The target is a type II toxin-antitoxin system RelE family toxin from Desulfovibrionaceae.

Target sequence: MAARHWKVRFSNKAAKQAGKLPQHIRDSLLTLATDMELSGPMQPSWRNFSKMRNKRGEYYHCHLNGGKPRYVAVWTVADNTVRIIEVIYAGSHENADYRRLD

Starting nanobody, numbered sequentially along the chain: QVQLVESGGGLVQAGDSLRLSCAASGRTSGLKGAGWFRQALGKEREFVAVIRREDGKTYYTDSVKGRFTISRDNAKNTVYLQMNSLKPEDTAVYYCARALTVTEETVSDPDYYPYWGQGTQVTVSS

The predicted pose of the binder on its target:
């Protein structure tokens, strides 16, 4: 199979956040990571997916659930040449300001 | 969803060997690290060993280097800890764990391991 795989990594912050998520939400996050490994950073089938830009460049987000509290994941393309995606946030929507993420 | 089940613990004498196994079920493909911690009575859980699934890189705590070997069987979704030259200070409950990331900075911090087994007792008598 000649699938074009991406590597997905978590920043230390996002990895620690993921460990604190409710199990159902963390399982959704792992599913998202698998989808990104298979098809890259564009994930339009995920709830509320969008590609946006801030001062640091392009970033992507989606919702991990439809209910409340609302949880989101935020990722960037860390290296397009070697196909690395980095998840930089995985937590509640209330505490995320992904338009200003460093 | 993700379940980890350890086996292979027991009572042995100092100098003996044991092999621990950890079988995983459920979605584990995004979990880059598979490893072992242990907890002796009255102590905090401490890092023992981890293997990075993608490239096989391993990390060990200093007290087990040269005696313990971590390995994996991806087809069985199983991780092993071969423990040789066991000492009484190796007595502990051994826990299998899976991590999202594996770096020198994160390997020893349990907060980076969202999934844990129930533990298997290893007792090493003099």
């Amino acid at each position: 199979m000649a699938a074009r795989h991406w590597k997905v990594r978590f920043s230390n912050k996002a990895a620690k956040q993921a460990g604190k998520l409710p199990q159902h939400i963390r399982d959704s996050l792992l599913t998202l990571a698998t989808d990104m490994e298979l098809s890259g950073p564009m994930q339009p089938s995920w709830r509320n997916f969008s590609k946006m830009r801030n001062k640091r460049g392009e970033y992507y987000h989606c919702h991990l659930n439809g209910g409340k509290p609302r949880y989101v994941a935020v990722w960037t393309v860390a290296d397009n040449t070697v196909r690395i995606i980095e998840v930089i946030y995985a937590g509640s929507h209330e505490n995320a300001d992904y338009r200003r993420l460093d | 969803q993700v379940q980890l089940v350890e086996s292979g613990g027991g009572l042995v004498q100092a100098g003996d060997s044991l092999r621990l196994s950890c079988a995983a079920s459920g979605r584990t493909s995004g979990l880059k690290g598979a490893g072992w911690f242990r907890q002796a009575l009255g102590k905090e859980r401490e890092f023992v060993a981890v293997i990075r699934r993608e490239d096989g890189k391993t990390y060990y705590t200093d007290s087990v280097k040269g005696r313990f070997t971590i390995s994996r069987d991806n087809a069985k979704n199983t991780v092993y800890l071969q423990m040789n030259s066991l000492k009484p200070e190796d007595t502990a409950v051994y826990y299998c764990a899976r991590a999202l990331t594996v770096t020198e900075e994160t390997v020893s911090d349990p907060d980076y391991y969202p999934y844990w087994g129930q533990g298997t007792q290893v007792t090493v008598s003099s």

Every structure and binding outcome here is a prediction, based on how a model judges the interface rather than on measurement.

## Arginine at 30

What happens with G to R at position 30, in the binder's CDR1? The variant ranks lower than the starting design. The glycine only grazes target L30, and with arginine the model finds no reliable binding pose. A long, charged side chain may be hard to fit beside that leucine.

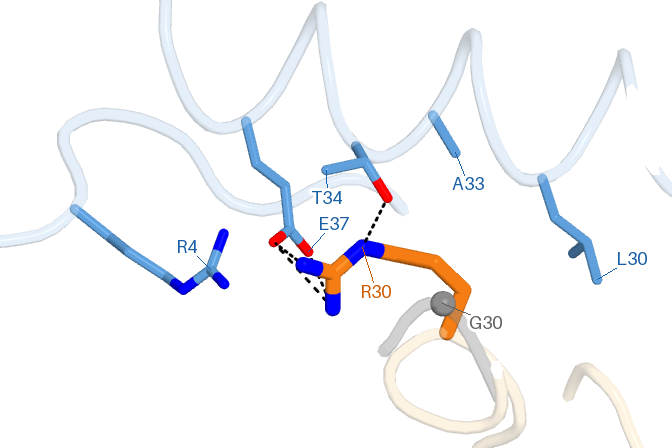
G to R at binder position 30, near target L30, A33, T34 and E37, with the old side chain gray, the new one orange and target residues blue. Only one of the repeated predictions is pictured each time, with dashes for its possible hydrogen bonds; the text goes by what most predictions agree on, which may be fewer bonds.

## Tryptophan at 31

How does L to W at position 31 fare? It is predicted to bind more weakly, so the starting design remains the current lead. This CDR1 leucine rests against target L30, while the tryptophan version cannot be placed with confidence. Both side chains are hydrophobic, so bulk or shape is the likelier problem.

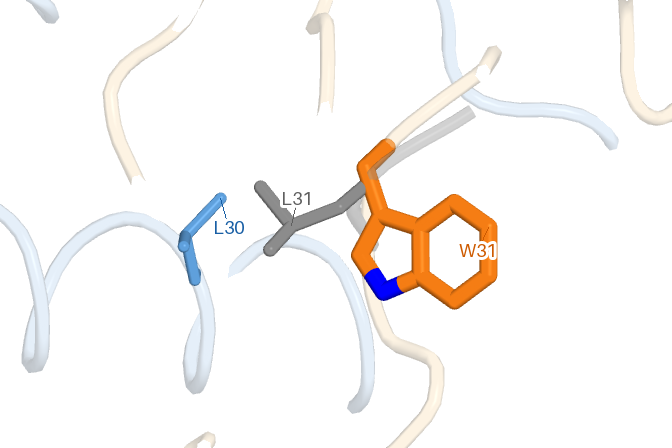
L to W at binder position 31, beside target L30.

## Isoleucine at 114

What about P to I at position 114, in CDR3? This variant ranks higher and becomes the current lead. Proline lies against target R26. Isoleucine keeps that contact, reaches target A18 and adds a backbone hydrogen bond to R26. Proline has no backbone NH and restricts the loop, so simply removing it may help.

Elsewhere, binder Q1 gains a backbone hydrogen bond to target D27, while binder S29 and Y115 lose their bonds to target T34 and R26, respectively.

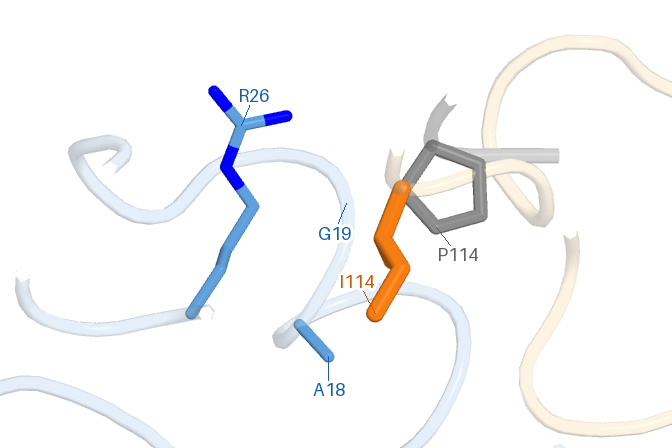
P to I at binder position 114, with target A18, G19 and R26.

## Serine at 111

Does D to S at position 111 matter? The ranking hardly moves, and the current lead keeps its aspartate. That CDR3 residue both leans on target K16 and forms a salt bridge with it. Serine retains only the packing, suggesting that the charge pair adds little.

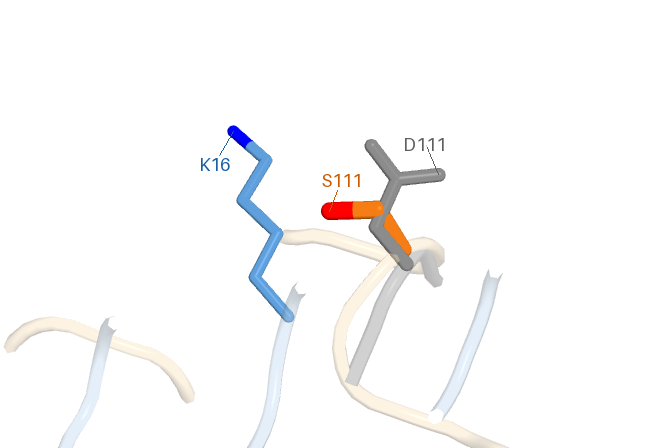
D to S at binder position 111, beside target K16.

## Glutamate at 111

And D to E at position 111? Predicted binding weakens, so the substitution is dropped. Glutamate packs and pairs with target K16 just as aspartate does, leaving no local explanation. Farther away, binder I114 picks up target G19 and binder Q1 loses hold of target D27, though neither is clearly the cause.

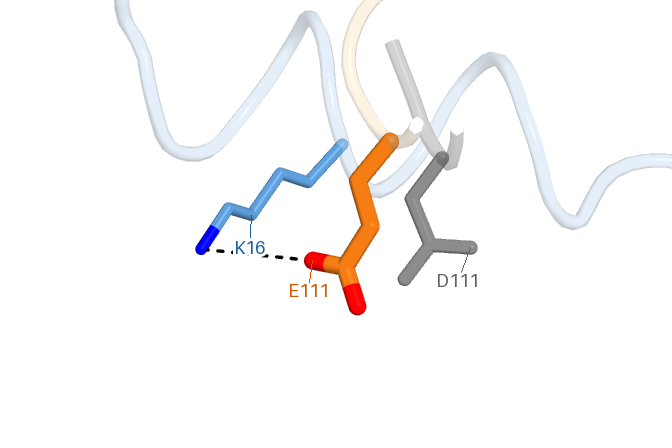
D to E at binder position 111, next to target K16.

## Valine at 100

What does L to V at position 100 do? It ranks far below the current lead. This CDR3 leucine sits against target F10, and with valine no convincing pose emerges. Valine is shorter and branches near the backbone, so it may fail to reach the aromatic ring.

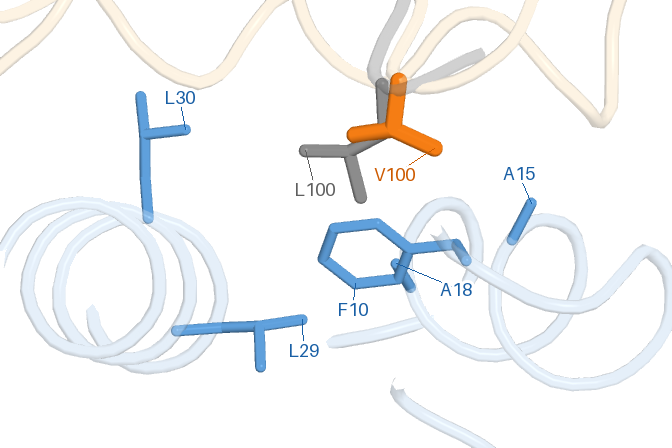
L to V at binder position 100, among target F10, A15, A18, L29 and L30.

## Tryptophan at 53, proline at 114

How do R to W at position 53 and I to P at position 114 work together? The pair ranks lower, and neither is kept. Position 53, in CDR2, has no consistent target contact with either residue. Proline still touches target R26 but gives up A18 and the backbone hydrogen bond. The earlier comparison at 114 makes proline the likely cause, though the tryptophan is never tested alone.

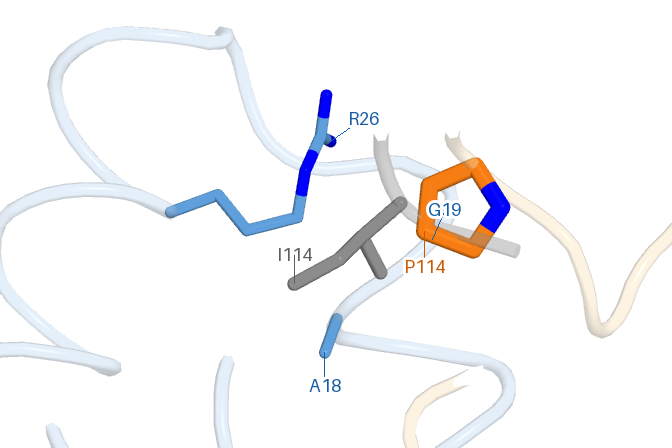
I to P at binder position 114, with target A18, G19 and R26.

## Isoleucine at 30

What comes of G to I at position 30? The variant is predicted to bind more tightly and takes over as the current lead. Where glycine merely brushes target L30 and E37, isoleucine nestles against F10, L30, A33 and E37. Binder S29 also gains a hydrogen bond to target E37. A compact hydrophobic side chain seems to fill this largely nonpolar spot in a way that arginine cannot.

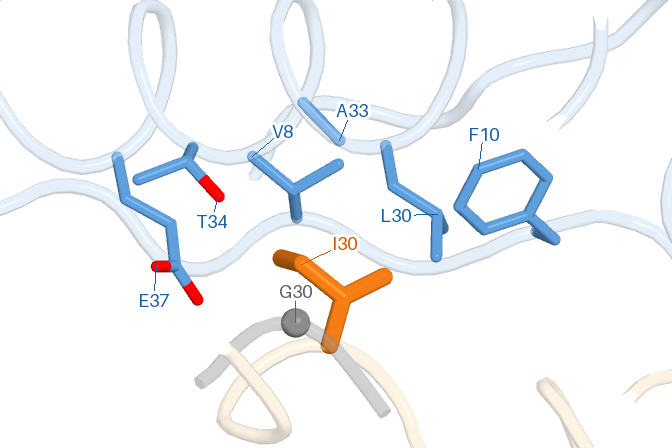
G to I at binder position 30, among target V8, F10, L30, A33, T34 and E37.

## Serine at 114

How does I to S at position 114 compare? It ranks about level with the current lead, so isoleucine stays. In this background isoleucine lies against target G19 and R26, whereas serine makes only a backbone hydrogen bond to R26. The earlier gain may therefore owe more to losing proline than to adding hydrophobic bulk.

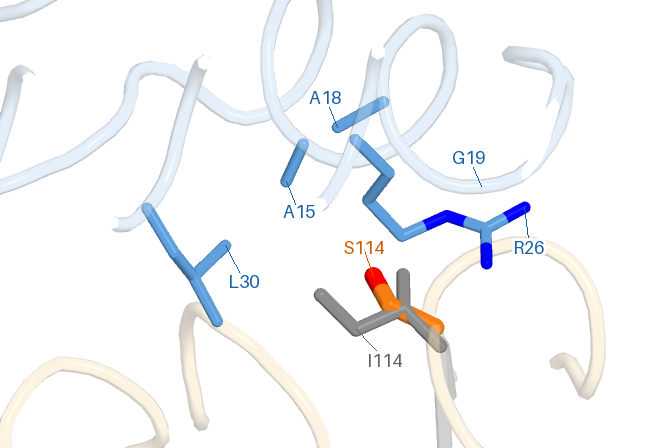
I to S at binder position 114, near target A15, A18, G19, R26 and L30.

## Serine at 109

What is the effect of D to S at position 109? Predicted binding is essentially unchanged, and the aspartate stays. This CDR3 residue forms a salt bridge with target K16, while serine makes no lasting contact. Surface salt bridges compete with water, which may be why this one appears dispensable.

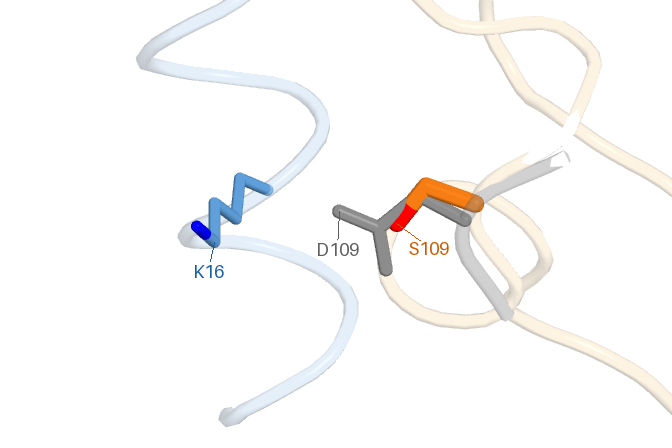
D to S at binder position 109, beside target K16.

## Asparagine at 112

What follows from Y to N at position 112, also in CDR3? The variant is predicted to bind much more weakly and is set aside. Tyrosine covers target N12, A15 and K16, but asparagine holds none of them, and binder D111 loses its grip on K16 too. A small polar residue probably lacks the nonpolar surface needed to seat the loop on this helix.

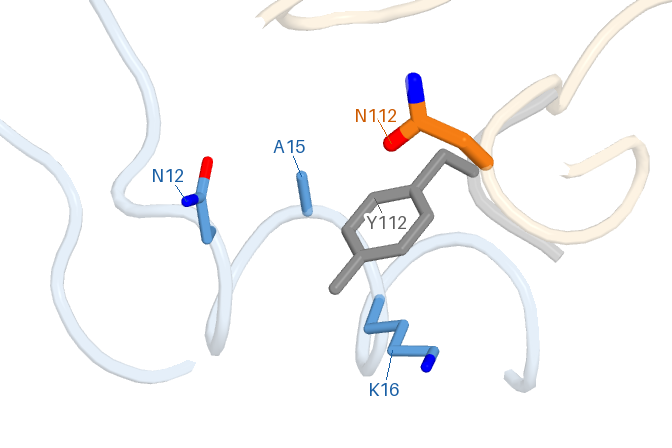
Y to N at binder position 112, with target N12, A15 and K16.

## Glutamate at 111, with I30 present

How does D to E at position 111 behave now that the binder carries I30? It ranks about the same as the current lead and is not adopted. Both acids again pack against target K16 and form the salt bridge. The earlier penalty does not recur, but in neither background does the extra length help.

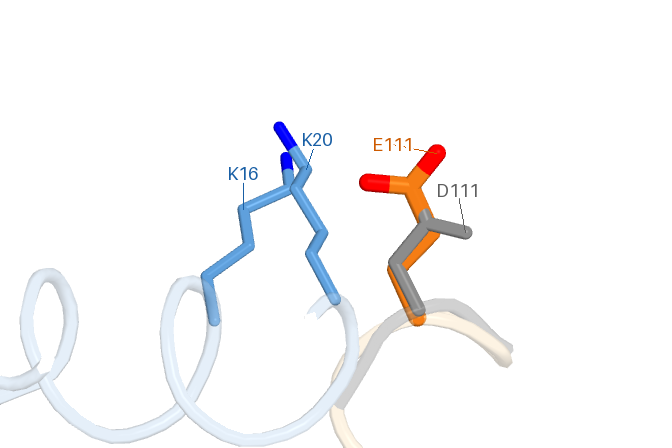
D to E at binder position 111, near target K16 and K20.

## Phenylalanine at 100, alanine at 102

What if L to F at position 100 comes with V to A at position 102? Together they rank higher, and both enter the current lead. Leucine touches target F10 and A15, while phenylalanine contacts F10, A18 and L29. Position 102 has no stable target contact before or after. Fuller hydrophobic packing by the ring is a plausible explanation, but neither substitution is tested alone. The gain comes despite binder D111 losing its salt bridge to target K16.

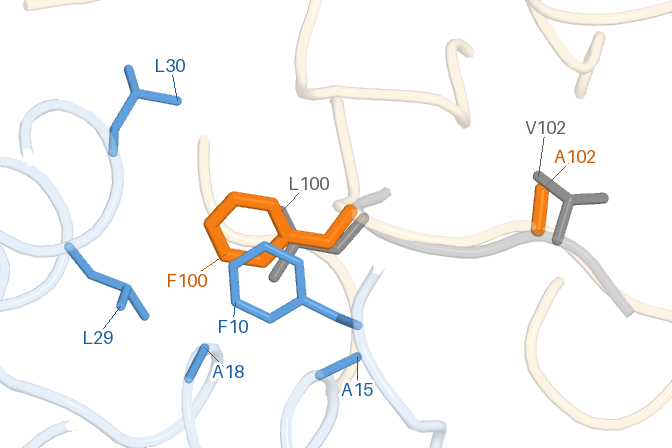
L to F at binder position 100 and V to A at 102, with target F10, A15, A18, L29 and L30.

## Arginine at 29

Does S to R at position 29, in CDR1, change anything? The ranking holds steady, and the current lead keeps serine. Serine hydrogen bonds to target E37, whereas arginine barely reaches it. An opposite charge nearby does not guarantee a salt bridge.

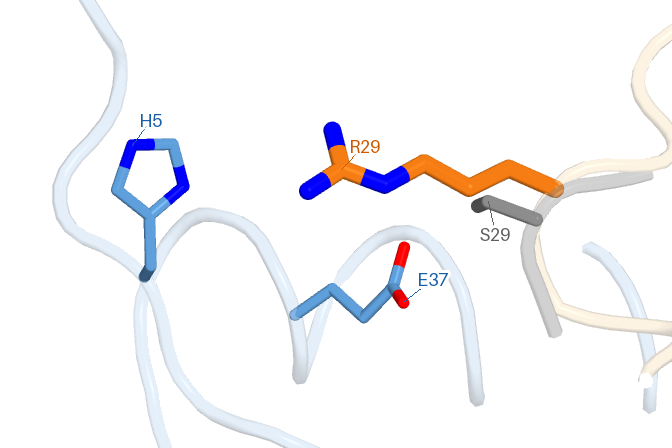
S to R at binder position 29, near target H5 and E37.

## Isoleucine at 112

Where does Y to I at position 112 land? It is predicted to bind more tightly, making it the current lead. Isoleucine keeps tyrosine's contacts with target A15 and K16 but leaves N12. Binder T103 now hydrogen bonds to that asparagine, and binder T101 packs against target F10 and bonds to its backbone, although binder S29 loses its bond to target E37. Isoleucine may preserve the nonpolar contact that asparagine lacks while letting the rest of CDR3 settle closer.

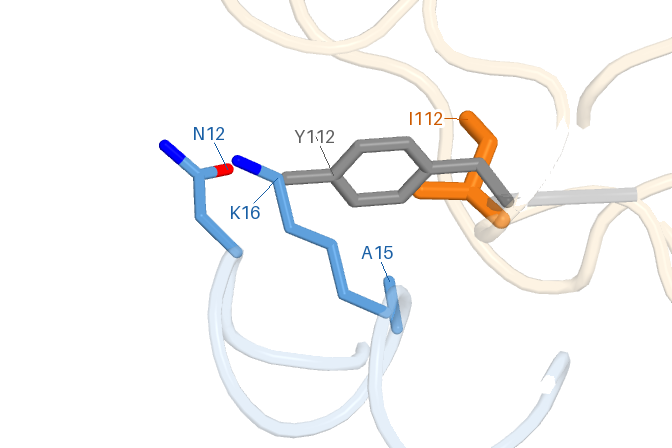
Y to I at binder position 112, with target N12, A15 and K16.

## Leucine at 114

What about I to L at position 114? The variant ranks lower, so isoleucine is retained. Leucine keeps the contacts with target A18 and R26, including the backbone hydrogen bond, and even adds G19. The losses lie elsewhere: binder Q1 leaves target L30 and T31, and binder D111 loses its backbone bond to target G19. The different branching may nudge the binder out of position.

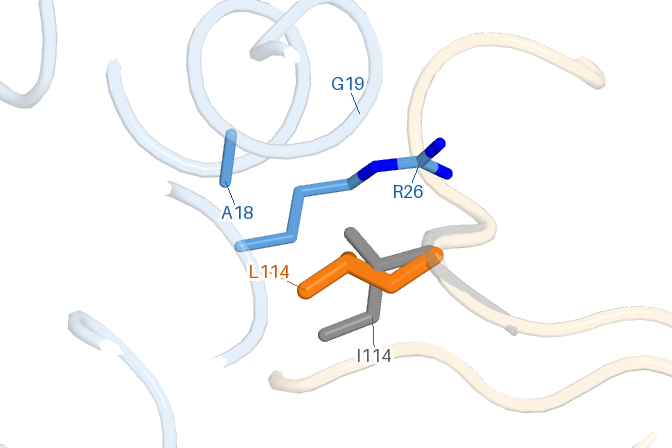
I to L at binder position 114, beside target A18, G19 and R26.

## What the predictions favor

The best design overall ranks far above the start and has a confidently predicted interface. It carries G to I at position 30, L to F at 100, V to A at 102, Y to I at 112 and P to I at 114.

Final sequence: QVQLVESGGGLVQAGDSLRLSCAASGRTSILKGAGWFRQALGKEREFVAVIRREDGKTYYTDSVKGRFTISRDNAKNTVYLQMNSLKPEDTAVYYCARAFTATEETVSDPDIYIYWGQGTQVTVSS

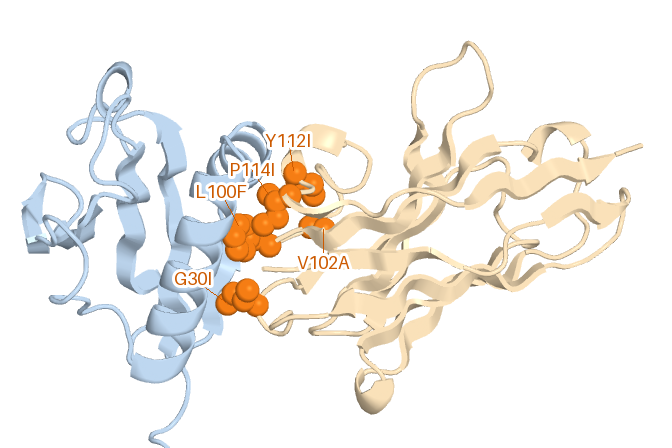
The final complex, with the target pale blue, the binder pale orange and side chains that differ from the start as orange spheres.

The predictions favor well-fitted hydrophobic side chains around target F10 and L30. Binder position 30 prefers isoleucine to glycine or arginine, and 31 prefers leucine to tryptophan. Position 100 appears to need reach: leucine serves, phenylalanine is in the best design, and valine is strongly disfavored.

Against target A15 and K16, binder position 112 favors a nonpolar surface, with isoleucine ahead of tyrosine and asparagine far behind. At 114, facing target R26, isoleucine and serine rank alike, while proline and leucine are best avoided.

Hydrogen bonds from binder T101, T103 and Y115 to target F10, N12 and D27 round out the modelled interface, though those positions are never varied. Charge pairing offers less: either binder aspartate, 109 or 111, can give way to serine at little predicted cost, and neither glutamate at 111 nor arginine at 29 helps. The predictions mainly reward shape and nonpolar fit.